The target is an NADH:ubiquinone oxidoreductase intermediate-associated protein 30 domain-containing protein from Alteromonadales.

Target sequence: MIDFTGQHNLENWRITNDGVMGGKSQGHFSLQKNKAVFEGNISLDNNGGFSSVFRSIEPLSKGLKTVTINVFGDGLTYQLRTTVMLDGYRLAYKQSFTTVAGQHEELSFTLANFQASFRGRHIPNAPTLLAENIIEVGFLVTRKDAGPFSLAIANVAFK

Starting minibinder sequence: NSEELKELKIKLENKILAYLKEKDKKKKKKLMKIIKKLDKKIDELDPDHKSDPSDKFEDEEFNQ

The predicted pose of the binder on its target:
Amino acid sequence: MIDFTGQHNLENWRITNDGVMGGKSQGHFSLQKNKAVFEGNISLDNNGGFSSVFRSIEPLSKGLKTVTINVFGDGLTYQLRTTVMLDGYRLAYKQSFTTVAGQHEELSFTLANFQASFRGRHIPNAPTLLAENIIEVGFLVTRKDAGPFSLAIANVAFK
Amino acid sequence: NSEELKELKIKLENKILAYLKEKDKKKKKKLMKIIKKLDKKIDELDPDHKSDPSDKFEDEEFNQ
């Protein structure tokens, strides 16, 4: 369980913006009351257009099947992402979700429905996402047009 | 033509998994060249497909 309602700092979280590939998007992750807020501005300059925030997690128990998030969004589509370690290699698995602007939402996703991805290609023959293989969890935003984004996150729970 | 595209996509997926599992640097470079050629051919046959900028975040430099 990642729960921001009693959280005092965000030291384990890191922002990665498209500056790693020359882009100019800006993302921030801050603690505001009882939520963590992922917010900033997406720029399409220099083939950019994304921002992300991730943390490492302690190993999860075997047999967990779902992840539930409690969020307050702006109407944009975000990705819930995991990084998985599989027999000495890393692979990203993702689940998109579209928020309703100005509404608190509890969203649940089946881990087996997460889609492995590499270089923009979906990899249907990748292993099924198992909770015990997850080493990082995070959020990513892209936009087809430049503009602001804001996603408040109250918690992330694997069950 | 649709069937050719499906076959190329499956081939690409298999090469990606082989690339990720491969430990030898020389063999990894050869696999990446094959992946890039397949990517280009698929893009030519499926012009509506566009990768988004986040796809480069999964580049080999960040997935190693």

Every structure and binding outcome here is a computed prediction, and nothing has been measured.

Round 1. True or false: L20R+I42P makes the starting design a weaker binder of the target.

Result: True, it is predicted to be far weaker. The binder's Leu20, in helix 1, originally rests against the target's Tyr89 and Phe118, while Ile42 in its second helix grazes target Arg121. The variant has no reliable pose. A charge in an aromatic patch or a proline in a helix could each be responsible. The starting design remains the incumbent, the best so far.

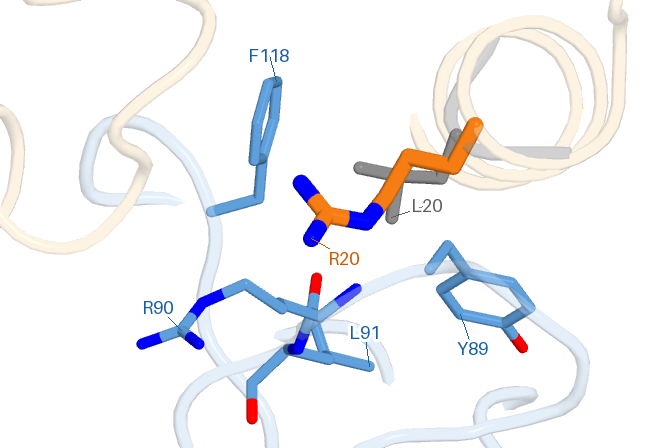
L20R near target Tyr89 and Phe118, with the variant laid onto the earlier pose, the old side chain gray, the new one orange and target residues blue. Dashes in these pictures mark polar contacts in a single prediction; the description keeps to bonds found in a majority of the models.

Round 2. Does K21L+F57V reduce the binder's affinity for the target?

Result: Yes, predicted affinity falls, and the incumbent stays. Binder Lys21 in helix 1 lies against target Tyr89, and binder Phe57 in helix 3 against target Thr16 and Phe50. Valine may be too small to replace that ring, but the variant cannot be placed confidently and the two effects cannot be separated.

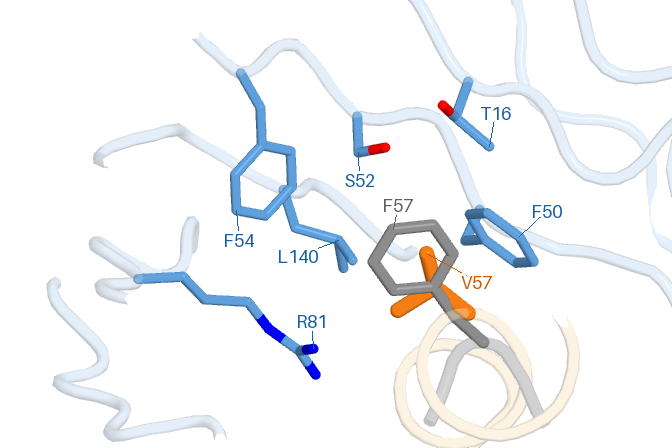
F57V among target Thr16, Phe50, Phe54 and Leu140.

Round 3. Imagine a binder that differs from the incumbent only by E13D+K21E+D52V. How would its affinity compare?

Result: Lower predicted affinity, so it is dropped. In the incumbent, Glu13 meets target Ile123 and Pro124, Lys21 meets target Tyr89, and the loop's Asp52 just brushes target Gln79 and Thr142. With no dependable pose for the variant, the shortening, the charge reversal and the lost carboxylate all remain suspects.

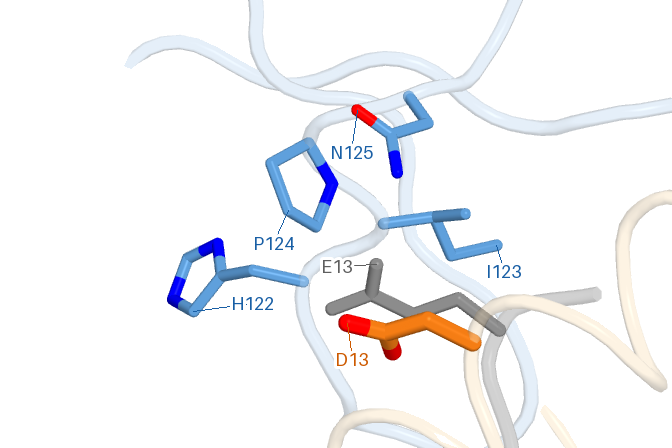
E13D beside target Ile123, Pro124 and Asn125.

Round 4. Does D55E+K56M weaken or strengthen the binder's grip on the target?

Result: It strengthens the modelled grip, and both substitutions are kept. In the binder's loop, Asp55 only leans on target Gly120. Glu55 keeps that contact and adds salt bridges to target Arg81 and Lys94, a hydrogen bond to Gln79 and a backbone hydrogen bond with Gly120. The extra methylene probably brings the carboxylate within reach of this basic site. Met56 may also contribute, lying against target Arg119 whereas the lysine meets target Met21.

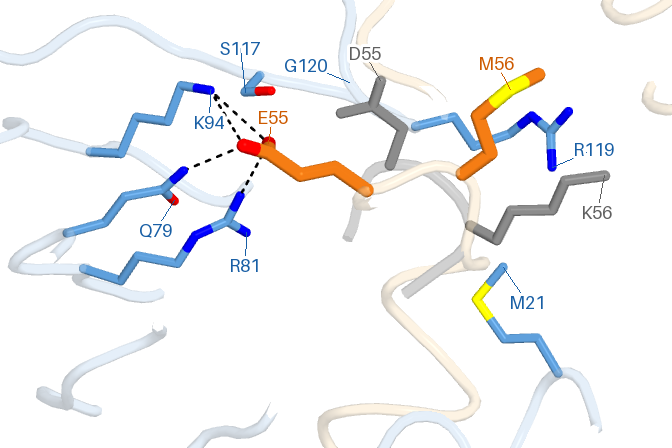
D55E+K56M with target Gln79, Arg81, Lys94, Arg119 and Gly120.

Round 5. Is the effect of L17F+Y19F+P53K on affinity positive, negative or null?

Result: Positive in the prediction, giving a new incumbent. Binder Leu17 in helix 1 by now touches only target Tyr89, while Phe17 also reaches Ile123 and Ala126, plausibly filling this hydrophobic patch better. Binder Phe19 retains the tyrosine's contact with target Phe118, and the loop's Lys53, like the proline, hardly meets the target. No one substitution can take the credit.

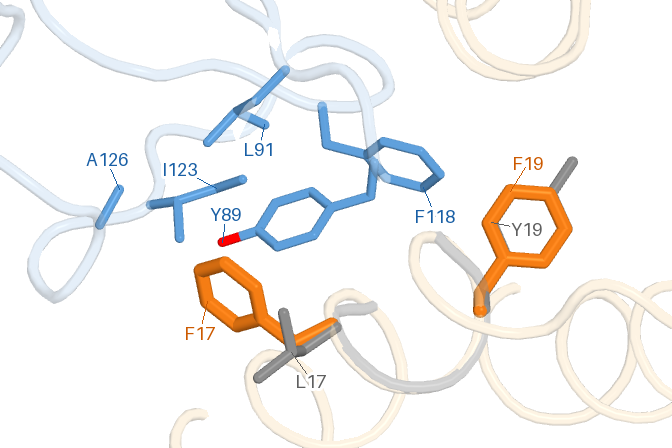
L17F+Y19F with target Tyr89, Phe118, Ile123 and Ala126.

Round 6. True or false: L12I+K53M makes the design a weaker binder.

Result: True, predicted binding is much weaker, and neither is kept. The incumbent's Leu12 in helix 1 sits against target Arg121, and its Lys53 skims target Met21. Branching near the helix backbone or losing the loop's charge might hurt, but the variant's pose is too uncertain to say.

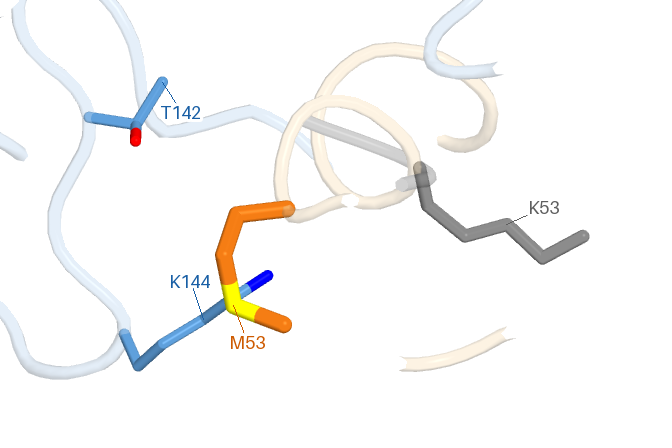
K53M near target Thr142 and Lys144, with the variant laid onto the earlier pose.

Round 7. Does F17H+E60R+E61L reduce the binder's affinity?

Result: Yes, computed affinity drops and the pose shifts, so the incumbent stands. Binder His17 trades the phenylalanine's hydrophobic contacts for a hydrogen bond to the backbone of target Pro124 and contact with Asn125. In the binder's helix 3, neither glutamate has a steady partner, nor does Leu61. Arg60 bonds to the backbone of target Arg119 but brings positive charge close to both Arg119 and Arg121. Lost packing and repulsion are both plausible causes.

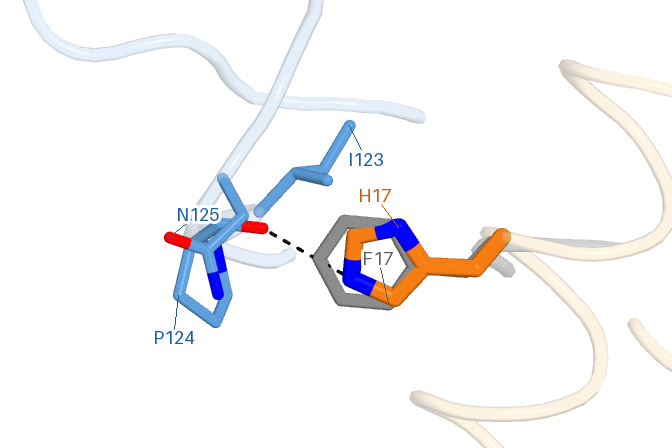
F17H beside target Ile123, Pro124 and Asn125, with the old binder laid onto the new pose.

Round 8. Imagine the incumbent with E13D+F17Y+E55Q. How would its affinity compare?

Result: Far lower predicted affinity, with no trustworthy pose, so all three are discarded. Neutral Gln55 cannot reproduce the binder's salt bridges to target Arg81 and Lys94. The shorter Asp13 may also miss the hydrogen bond to target Asn125, and Tyr17 adds a hydroxyl to a ring in a largely nonpolar setting. Any of these could matter.

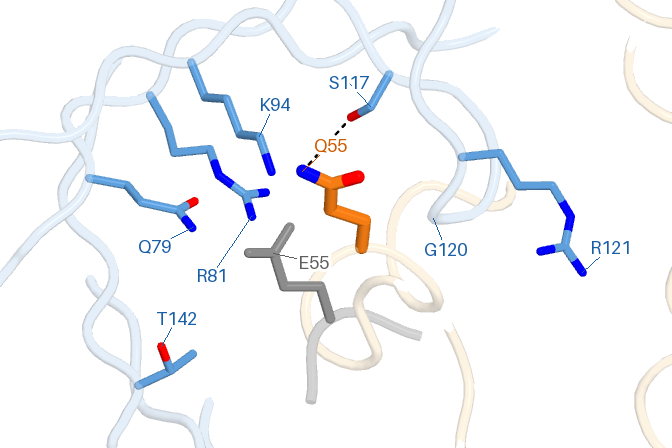
E55Q facing target Gln79, Arg81 and Lys94.

Round 9. Would you expect K53L to weaken or strengthen the grip?

Result: It weakens the predicted grip and is set aside. Binder Lys53 only grazes target Met21, and leucine finds no steady partner. Elsewhere, binder Asp52 loses its backbone hydrogen bond with target Gly120, and binder Ile42 and Ser51 lose touch with target Arg121. The lysine may therefore help indirectly, by favoring a suitable loop shape.

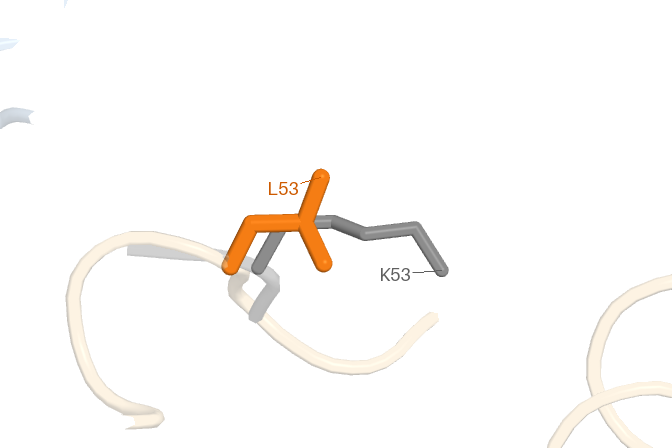
K53L, with no target residue near enough to draw.

Round 10. Is the effect of K21F on affinity positive, negative or null?

Result: Negative, as modelled, so the binder keeps Lys21. Both side chains rest on target Tyr89, and the contacts do not explain the loss. An aromatic neighbor is evidently no guarantee that another ring will help.

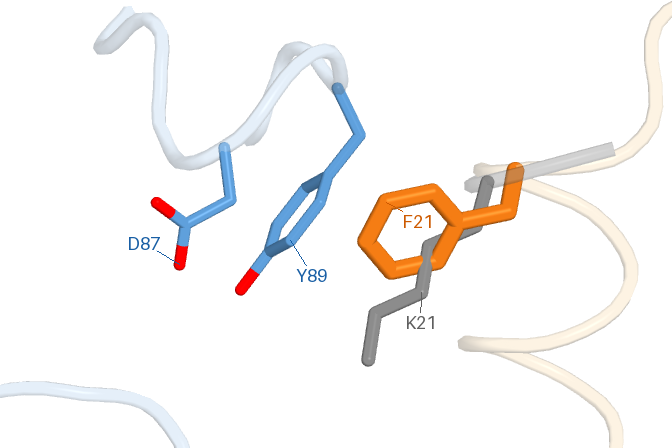
K21F next to target Asp87 and Tyr89.

Round 11. True or false: E61Q makes the design a weaker binder.

Result: False; its predicted binding barely shifts, and the incumbent is unchanged. Binder Glu61 in helix 3 has no lasting target contact, and glutamine only brushes target Thr16, so this charge seems to matter little.

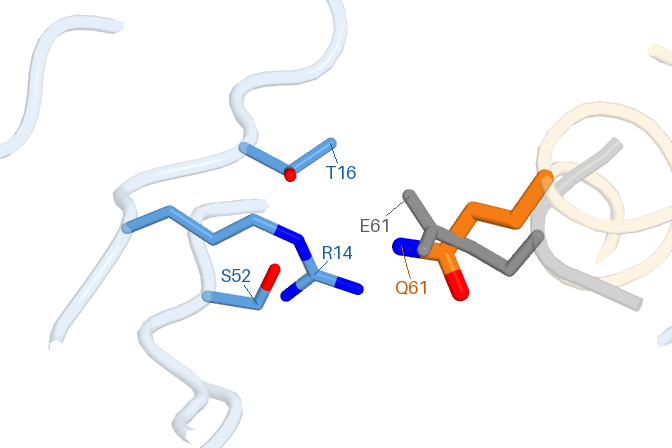
E61Q near target Arg14, Thr16 and Ser52.

Round 12. Does S54R reduce the binder's affinity?

Result: No, it raises predicted affinity and joins the incumbent. Ser54 in the binder's loop touches only target Thr142. Arginine keeps that contact, extends to target Gly49 and donates a hydrogen bond to the backbone of Arg143. Its length and polar tip appear to let it span these target loops.

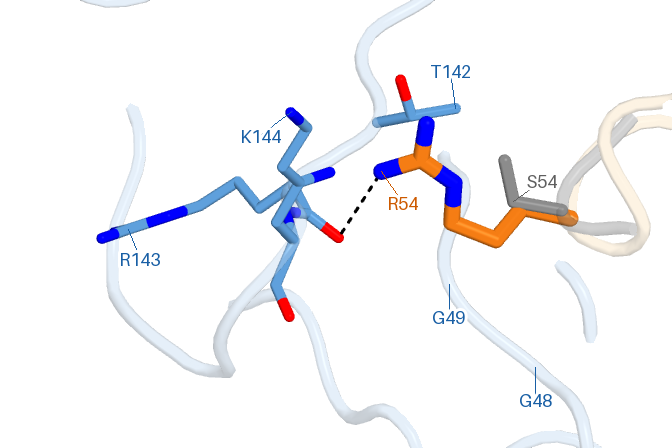
S54R with target Gly49, Thr142 and Arg143.

Round 13. Imagine a version differing from the incumbent only by E13K+E55H. How would its affinity compare?

Result: Much lower computed affinity, in a shifted pose, so it is rejected. Binder His55 merely touches target Thr142, giving up the glutamate's bonds to Gln79, Arg81, Lys94 and Gly120. Binder Lys13 bonds to the backbone of target Asn125 but loses Ile123 and Pro124. The broken salt bridges are a likely cause, though the substitutions are not tested separately.

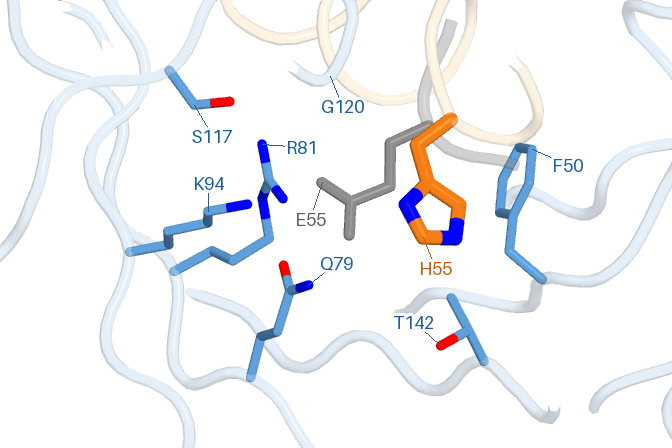
E55H with target Gln79, Arg81, Lys94 and Thr142.

Round 14. Does D52W weaken or strengthen the grip?

Result: It greatly weakens the modelled grip, and Asp52 stays. This binder loop residue nestles against target Gly120, their backbones hydrogen-bonded. Tryptophan lies on target Arg121 instead, the pose moves, and binder Glu13 loses target Ile123 and Asn125. Such a close approach probably leaves no room for a bulky ring.

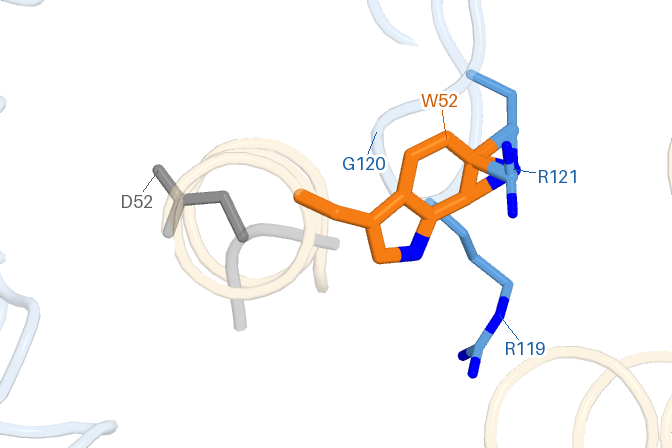
D52W by target Arg119, Gly120 and Arg121, with the old binder laid onto the new pose.

Round 15. Is the effect of F19K on affinity positive, negative or null?

Result: Strongly negative in the prediction, so the incumbent holds. Binder Phe19 in helix 1 presses against target Phe118, whereas lysine makes no stable contact. The binder repositions, losing contacts made by its Leu12 and Glu13, which suggests that the ring helps anchor the helix.

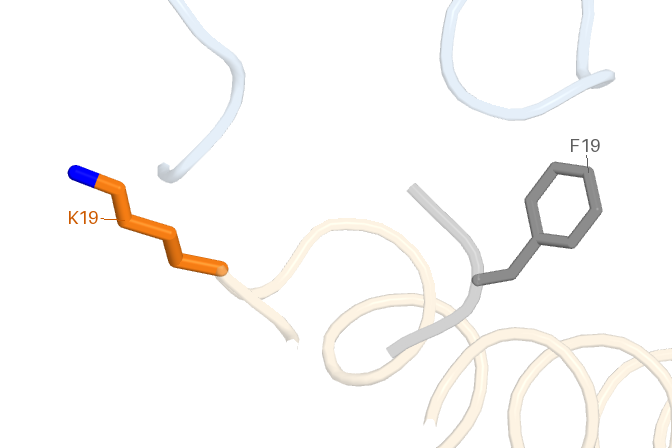
F19K, with the old binder laid onto the new pose and no target residue near enough to draw.

Round 16. True or false: R54T makes the design a weaker binder.

Result: True, it is predicted to be weaker, and Arg54 is retained. Binder Thr54 still meets target Gly49 and Thr142 but lacks the hydrogen bond to the Arg143 backbone. Serine lacks it too, supporting the idea that arginine's reach is what helps.

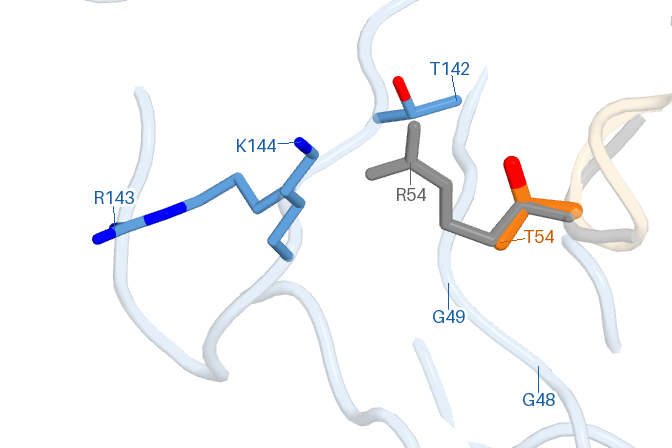
R54T beside target Gly49, Thr142 and Arg143.

Round 17. Does F57I reduce the binder's affinity?

Result: No, predicted affinity rises, and the substitution is kept. Binder Phe57 by now contacts target Met21, Phe50 and Leu140, and isoleucine exchanges Met21 for target Phe54. Binder Arg54 also gains target Leu44, and binder Glu60 gains target Asn17 and Asp18, although a few contacts elsewhere are lost. Isoleucine may fit this hydrophobic surface better. The smaller valine loses in round 2, but in an earlier design and alongside another substitution.

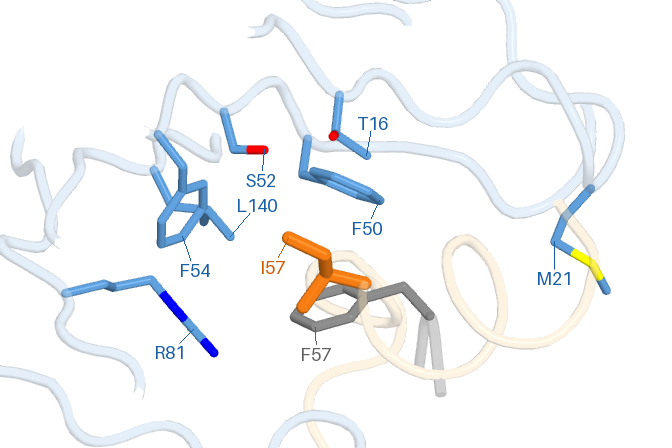
F57I among target Met21, Phe50, Phe54 and Leu140.

The best design overall carries L17F+Y19F+P53K+S54R+D55E+K56M+F57I. It has a confidently modelled interface and is predicted to bind far better than the start.

Final sequence: NSEELKELKIKLENKIFAFLKEKDKKKKKKLMKIIKKLDKKIDELDPDHKSDKREMIEDEEFNQ

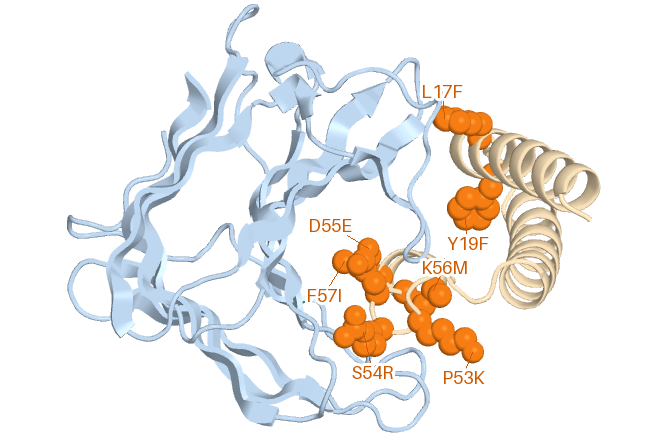
The whole final complex, with the target pale blue, the binder pale orange and side chains that differ from the start as orange spheres.

The predictions favor a hydrophobic face on the binder's first helix, with Ile16, Phe17, Phe19 and Leu20 covering the target's Tyr89, Phe118 and Ile123, flanked by the binder's Leu12, Glu13 and Lys21. In the binder's loop they favor a compact Asp52 against target Gly120, lysine at 53, a long hydrogen-bond donor at 54, and a glutamate at 55 that reaches target Arg81 and Lys94. At binder position 57, isoleucine suits the target's Phe50, Phe54 and Leu140. The binder's Asp39, Asp43 and Asp59, though never varied, supply negative charge for the target's Arg119 and Arg121.

The predictions disfavor lysine at binder position 19, phenylalanine at 21, tryptophan at 52, leucine at 53 and a short side chain at 54. Less certainly, since these changes come in combinations, they also argue against removing the charge at 55, adding polarity at 17 or 20, putting proline in helix 2, and placing positive charge beside the target's Arg119 and Arg121.